Fitting a nanobody to a phage tail assembly protein

This site posed a problem of mixed chemistry: long, positively charged side chains lay beside a loop of alanine and proline, so a binder had to accommodate both charge and small nonpolar surfaces. The target was a phage tail assembly protein from unclassified Oceanospirillaceae, and the binder was a nanobody. All structures, and all gains, losses and neutral effects described here, were computational estimates rather than measurements.

Target sequence: MTDKAAQTTPAATLGDNNDRQTVTLDEPIIRGSHSIDEIQIRTPKAGELRGLSLSNLLQLDVDTLKVLLPRITAPAITELEVDNLAPADLVQLSTKVISFLVPAEKQESLIA

Starting nanobody: EVQLVESGGGLVQAGGSLRLSCVASGIDIDGHQMAWYRQPPGNERDWVATIDDDVTFYADSVKGRFTVSRDNAKNTLYLQMNSLEPEDTATYYCWDQYYQIWGQGTLVTVSS

Predicted complex (target, then binder):
Amino acid sequence: MTDKAAQTTPAATLGDNNDRQTVTLDEPIIRGSHSIDEIQIRTPKAGELRGLSLSNLLQLDVDTLKVLLPRITAPAITELEVDNLAPADLVQLSTKVISFLVPAEKQESLIA
Amino acid sequence: EVQLVESGGGLVQAGGSLRLSCVASGIDIDGHQMAWYRQPPGNERDWVATIDDDVTFYADSVKGRFTVSRDNAKNTLYLQMNSLEPEDTATYYCWDQYYQIWGQGTLVTVSS
């Protein structure tokens, strides 16, 4: 028996199927002595959109994305880390954000 | 006032265990991503572990040795640290993603 608490993560098994999507980064985020190559991103709650322009998000404004992504990623990434993402990784994350903001019935218009 | 207060740090010999607690006041942590970070002496703050609902993520250096958990009824986040090594010596910080606030930290010293 290889052990219970050790391995990669009992939690990854539980959480990947909820309202989260996993993104594998083309270029890992380096944090001191370790790196993050896989993050989860989830649908923002209304309070997590505070202070942000939906128009700017729909236009993939990087300054706006770097405020939002720290609020909705797990593990949370910083604004500086968003600025330093590989372009393919930024596009991948931004595509997820767009899919959250434009539901089939335009649910973001109900908030305005 | 919204606060996170860590406790449970101390001096421990290599191979030992400690359990850190982070009690939140002024907010309800249920539904928030919570995380542990650590700052080794003279170094930058490093990510350690994250819990978001039932999903957990760990830095490679602590996988299999550390377990993050929460008790929403006690409004408390935990970090169980086993098989401690001298390089785990650091001030450990609790973090709440929703409010983006930090605790004051608790020092863990692992002697060889």

Residues are numbered sequentially, without an antibody scheme. In the starting model, the binder's CDR1 met target Lys45 and the Thr73–Ala76 loop. In CDR2, Asp52 formed salt bridges with target Arg20 and Arg42, Asp53 also paired with Arg20, and Phe57 lay against Gln40, Ala74 and Pro75. In CDR3, Gln97 hydrogen-bonded to target Arg42 and the backbone of Pro70, Arg71 and Thr73, while Tyr98 met Glu48 and Arg50. Every substitution was made in the binder, on the current lead.

The first round combined Asp52Glu and Phe57Val, and the variant was predicted to bind worse. It could not be placed reliably on the target. A longer acid may have misaligned the salt bridges, or valine may have covered too little of the loop.

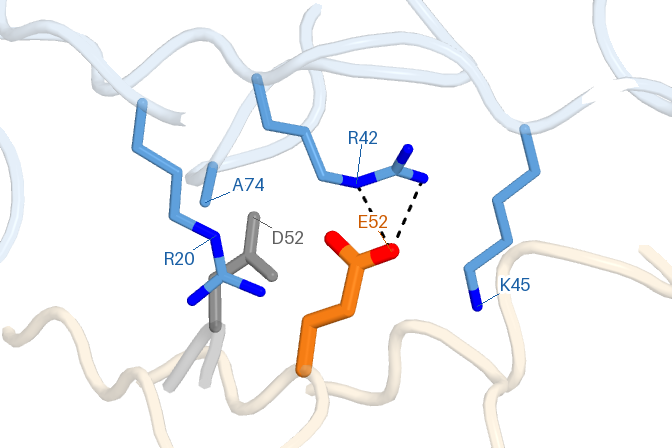
Asp52Glu near target Arg20, Arg42 and Lys45, with the old side chain gray, the new one orange and target residues blue. Throughout, dashed lines are the polar contacts of just the one model drawn; the description keeps to bonds found in a majority of the models.

Gly31Glu, Asp53Tyr and Gln97Phe together hurt predicted binding. The binding geometry became uncertain. Tyrosine could not supply Asp53's charge, nor phenylalanine Gln97's side-chain hydrogen bonds, but no single cause was isolated.

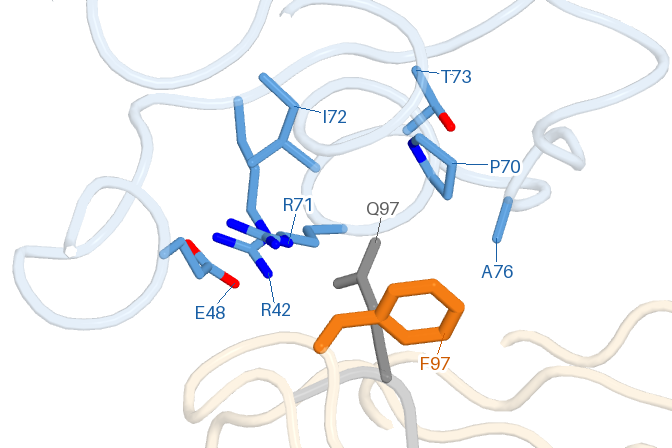
Gln97Phe with target Arg42, Pro70, Arg71 and Thr73.

Checked in silico, Thr56Trp with Gln100Asp looked like a wash. Position 56 made no lasting contact before or after, and Gln100 had only grazed target Pro70 and Arg71, so little was given up.

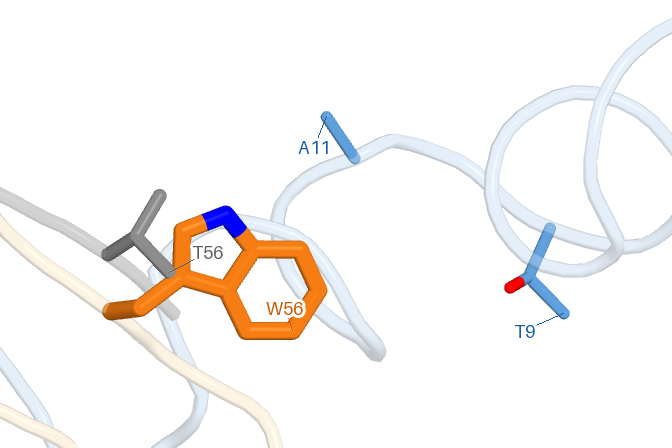
Thr56Trp with target Thr9 and Ala11.

The variant carrying Asp52Asn, Asp53Ala and Phe57Arg was expected to bind worse. It had no dependable placement. Removing acids and adding an arginine plausibly made CDR2 a poor partner for the target's own arginines.

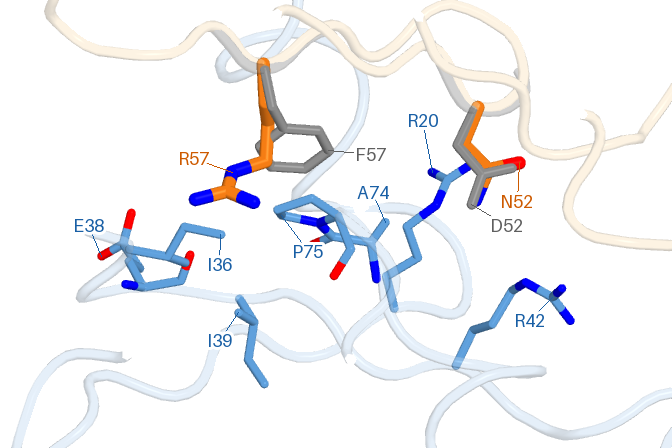
Phe57Arg and Asp52Asn laid onto the earlier design's pose, near target Arg20, Arg42 and Pro75.

Thr50Asp greatly helped predicted binding and became the current lead. The nanobody shifted, moving residue 50 from target Pro75 to Ala74. Binder Gln33 gained a hydrogen bond to Arg42, Asp52 a salt bridge to Lys45, and Tyr98 a packing contact with Arg50, while Ala59 left target His34. Asp50 formed no salt bridge itself, so the benefit probably came through the repositioning.

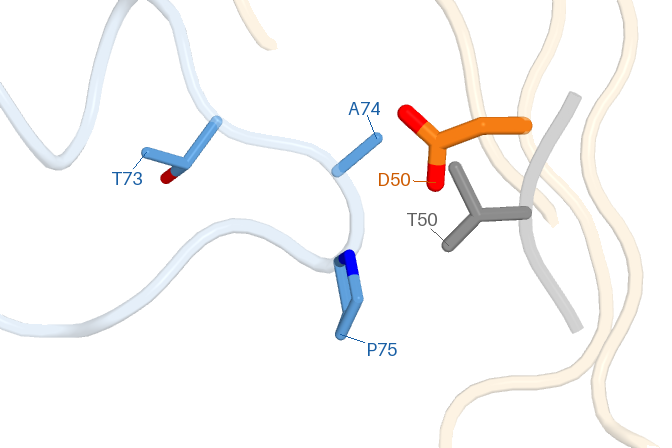
Thr50Asp with target Thr73, Ala74 and Pro75.

In the model, Thr56Ile looked like a large downgrade. Neither side chain held a steady target contact, yet the binder moved. Its Tyr37 gained a hydrogen bond to the target's Ala76 backbone, but Asp52 lost Lys45, Val55 lost Arg20 and Phe57 lost Ala74. Why isoleucine caused this movement was unclear.

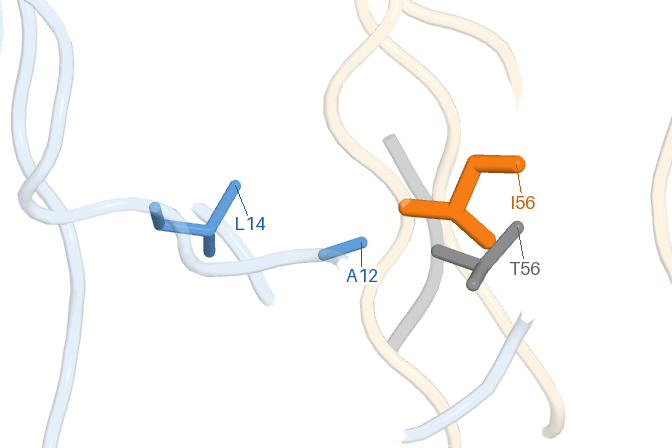
Thr56Ile with target Ala12 and Leu14.

With Asp54Gly and Tyr99His, the nanobody was predicted to bind worse. Position 54 stayed off the target and position 99 still only brushed Arg50, suggesting an indirect effect. A shift created contacts through binder Tyr37, Glu44 and Gln100, but separated Gln33 from target Thr73, Val55 from Arg20 and Gln97 from Ala76.

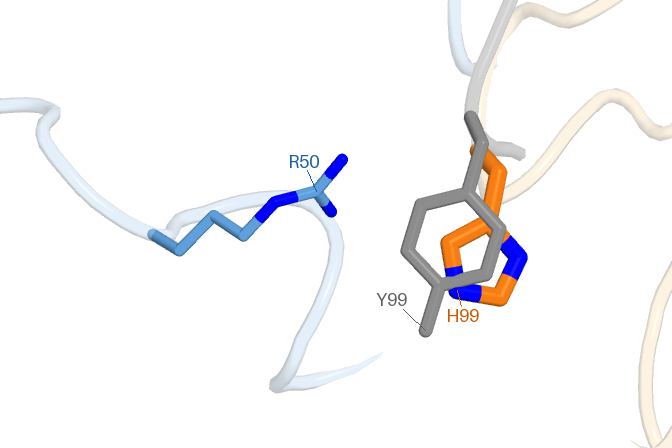
Tyr99His beside target Arg50.

Tyr98Trp with Tyr99Met badly hurt computed binding. No convincing arrangement emerged. Tyr98 had nestled against target Gly47, Glu48 and Arg50, where a larger ring may not have fitted, although methionine could have contributed.

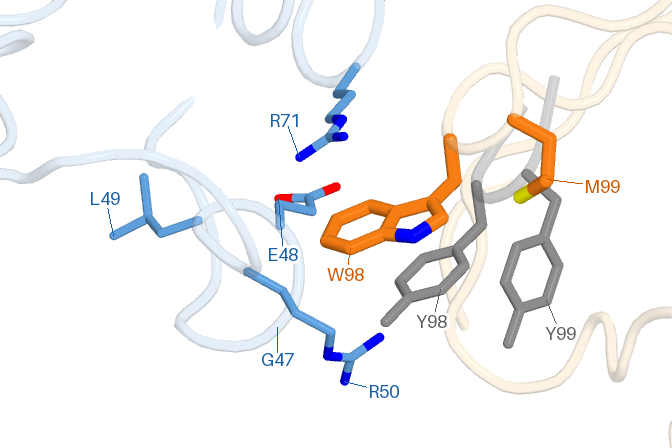
Tyr98Trp and Tyr99Met near target Gly47, Glu48 and Arg50.

Phe57Tyr was a predicted downgrade. The ring kept target Gln40 but lost Ala74, and as the binder shifted, Val55 left Arg20 and Tyr37 bonded to the Ala76 backbone. The added hydroxyl may have been awkward beside this small nonpolar patch.

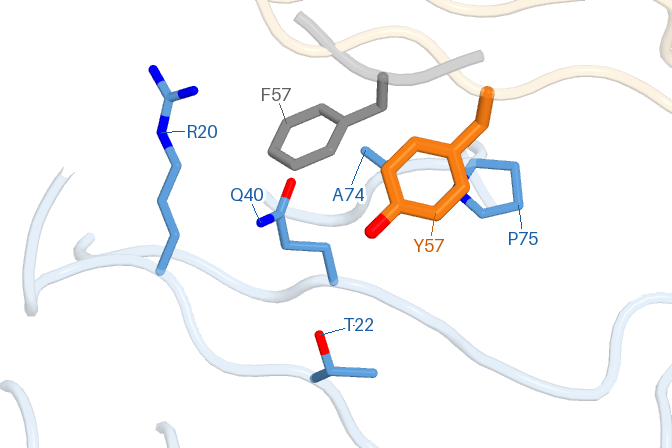
Phe57Tyr with target Arg20, Gln40 and Ala74.

The Gly31Gln variant was expected to bind worse. Its backbone hydrogen bond to target Lys45 survived, and although the binder moved, the contacts did not explain the decline.

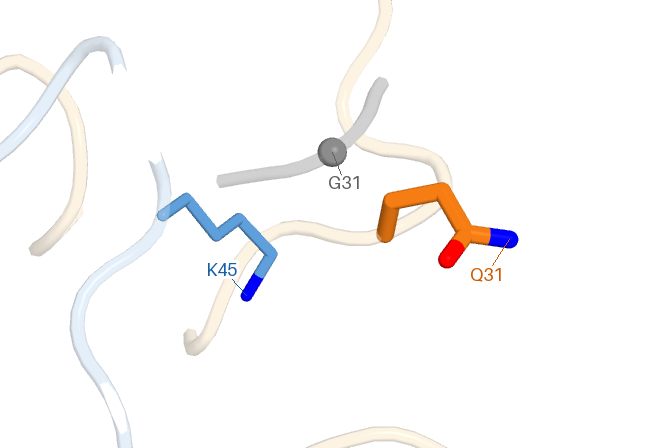
Gly31Gln beside target Lys45.

Gly31Asp, Asp50Thr and Tyr98Glu together severely hurt predicted binding. The model gave no trustworthy complex. Glutamate removed an aromatic ring and would have brought negative charge near target Glu48, a possible cause that this combination could not isolate.

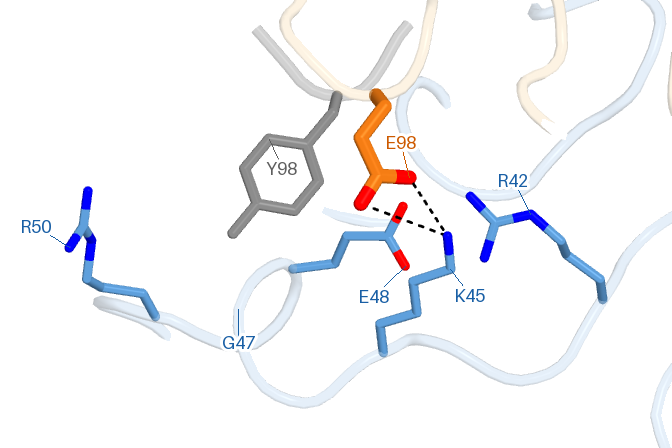
Tyr98Glu with target Lys45, Glu48 and Arg50.

Evaluated computationally, His32Glu with Thr56Tyr looked far worse. The nanobody's placement became unreliable. Neither original residue had steadily touched the target, so lost side-chain contacts offered no explanation.

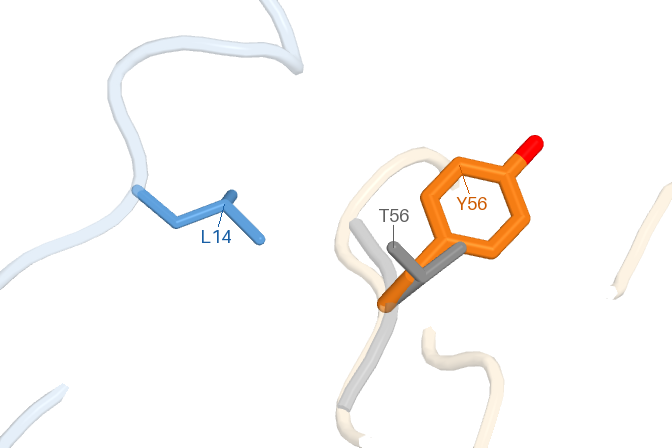
Thr56Tyr laid onto the earlier design's pose, near target Leu14.

The Tyr98His variant was predicted to bind far worse. This substitution alone left the complex poorly defined. The smaller, more polar ring presumably failed to reproduce tyrosine's fit against target Gly47, Glu48 and Arg50.

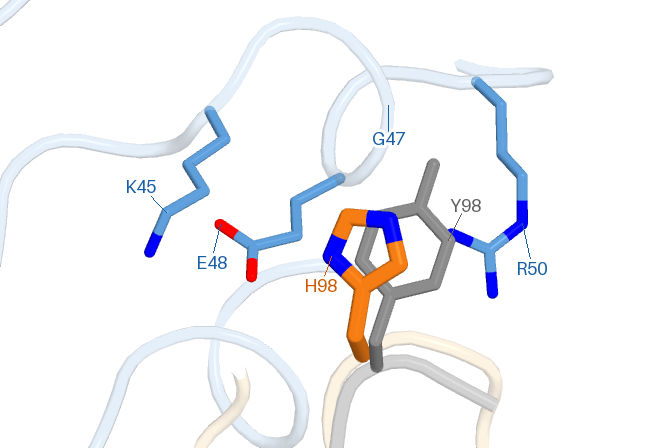
Tyr98His with target Gly47, Glu48 and Arg50.

Gln100Tyr sharply hurt modelled binding. No clear binding mode remained, although glutamine had only skimmed target Pro70 and Arg71. Since the smaller aspartate had been tolerated in an earlier pair, bulk was a plausible problem.

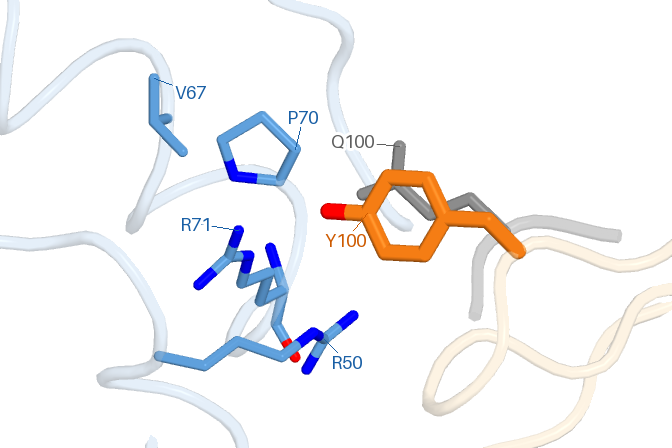
Gln100Tyr with target Arg50, Pro70 and Arg71.

In silico, Tyr99Phe made little difference. Both rings made only glancing contact with target Arg50, suggesting that the hydroxyl contributed little.

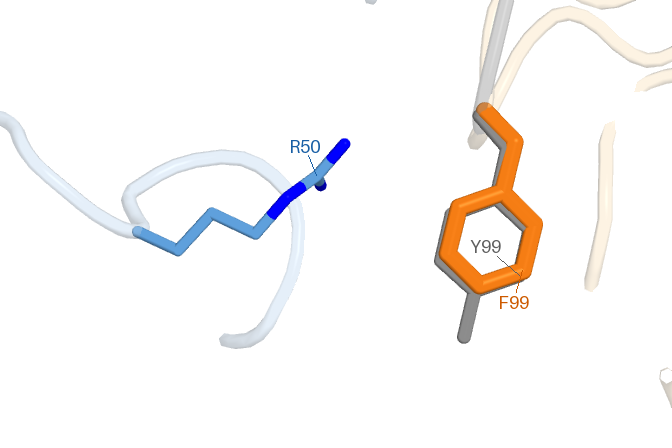
Tyr99Phe beside target Arg50.

The variant with Asp30Glu, Val55Trp and Phe57Leu was predicted to bind better and became the current lead. Valine had reached only target Arg20, whereas tryptophan spread across Arg20, Gln40 and Ala74. Leu57 kept Ala74, and Glu30 stayed off the target. Binder Gln100 gained a hydrogen bond to the Pro70 backbone, while Gln33 lost Thr73 and Gln97 lost Ala76. The broad indole, with a smaller neighbor making room, plausibly explained the gain, though no substitution was tested alone.

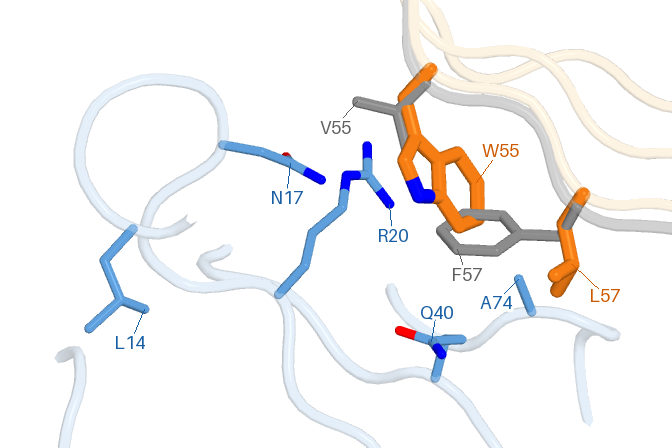
Phe57Leu and Val55Trp with target Arg20, Gln40 and Ala74.

Gln33Tyr, Trp95Met and Tyr98Gln together greatly hurt predicted binding. Tyr33 rested against target Arg42 without glutamine's hydrogen bond, and Met95 scarcely reached Ala76, which tryptophan had covered. Gln98 retained tyrosine's contacts. Binder Gln97 lost its hydrogen bond to Arg71 but regained Ala76, and Asp53 paired with Lys45; these gains apparently did not compensate.

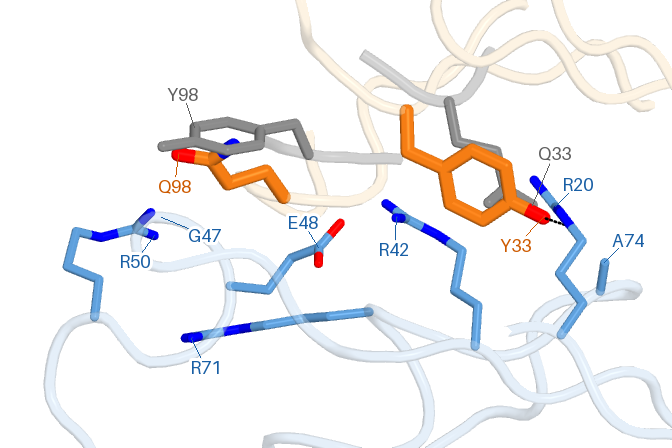
Gln33Tyr and Tyr98Gln near target Arg42, Glu48 and Arg50.

When modelled, Trp55Ile, Gln97His and Tyr98Glu amounted to a large downgrade. The binder found no reliable position. Trp55's broad coverage, Gln97's hydrogen bonds to the target backbone and Tyr98's fit were all disturbed at once, and any could have mattered.

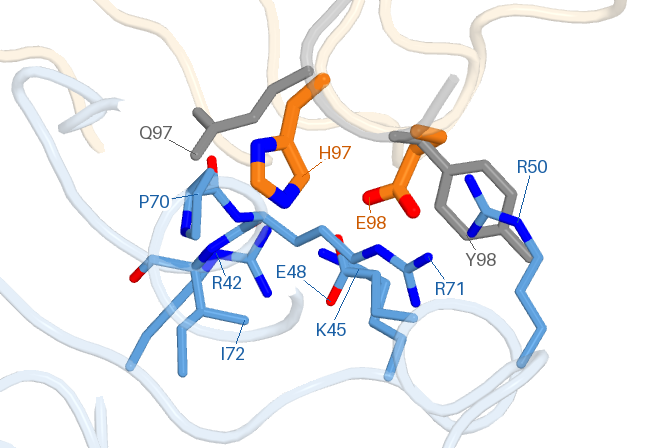
Gln97His and Tyr98Glu laid onto the earlier design's pose, near target Glu48, Arg50, Pro70 and Arg71.

The variant with Gly31Asn and Asp50Thr was expected to bind better and became the current lead. Asn31 kept the backbone hydrogen bond to target Lys45, and Thr50 stayed against Ala74. Binder Gln33 recovered its bond to the Thr73 backbone, while Gln100 lost its bond to Pro70. Neither substitution could be credited alone, but aspartate at position 50 was evidently dispensable in this setting.

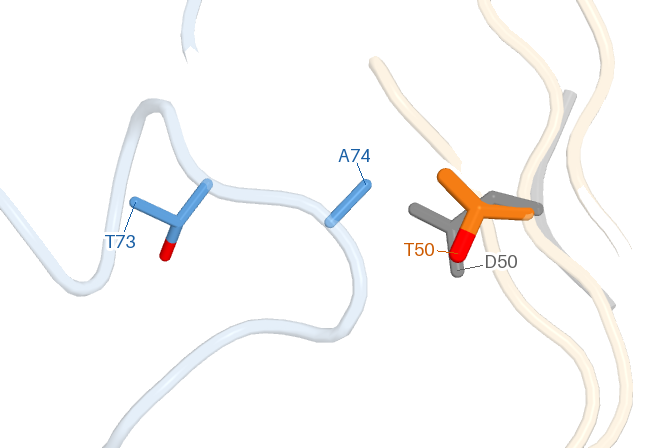
Asp50Thr with target Thr73 and Ala74.

That design was the best overall, with a confidently modelled interface and far better predicted binding than the start. It carried Asp30Glu, Gly31Asn, Val55Trp and Phe57Leu, with position 50 back at threonine.

Final nanobody: EVQLVESGGGLVQAGGSLRLSCVASGIDIENHQMAWYRQPPGNERDWVATIDDDWTLYADSVKGRFTVSRDNAKNTLYLQMNSLEPEDTATYYCWDQYYQIWGQGTLVTVSS

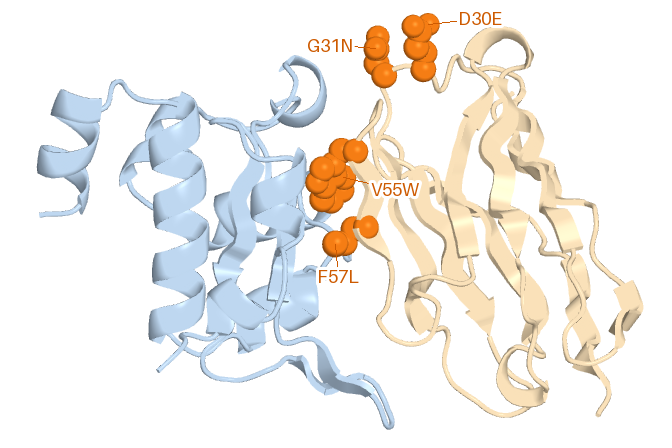
The final complex, with the target pale blue, the binder pale orange and side chains that differ from the start as orange spheres.

For this target, the predictions favored an aspartate at binder position 52, facing target Arg20, Arg42 and Lys45, and glutamines at 33 and 97 to hydrogen-bond with Arg42 and the backbone from Pro70 to Thr73. They favored tyrosine at 98 against Gly47, Glu48 and Arg50, and nonpolar cover for the Ala74–Ala76 loop from Trp47, Trp55, Leu57 and Trp95. Position 31 bonded through its backbone, with asparagine in the best design, while 50 accepted threonine or aspartate depending on context.

The predictions argued against histidine at 98, tyrosine at 57 or 100, isoleucine at 56 and glutamine at 31, each unfavorable on its own. Removing the CDR2 acids or replacing Gln97 with a ring also fared poorly, though only in combinations. Even positions with little target contact could not be assumed free to change.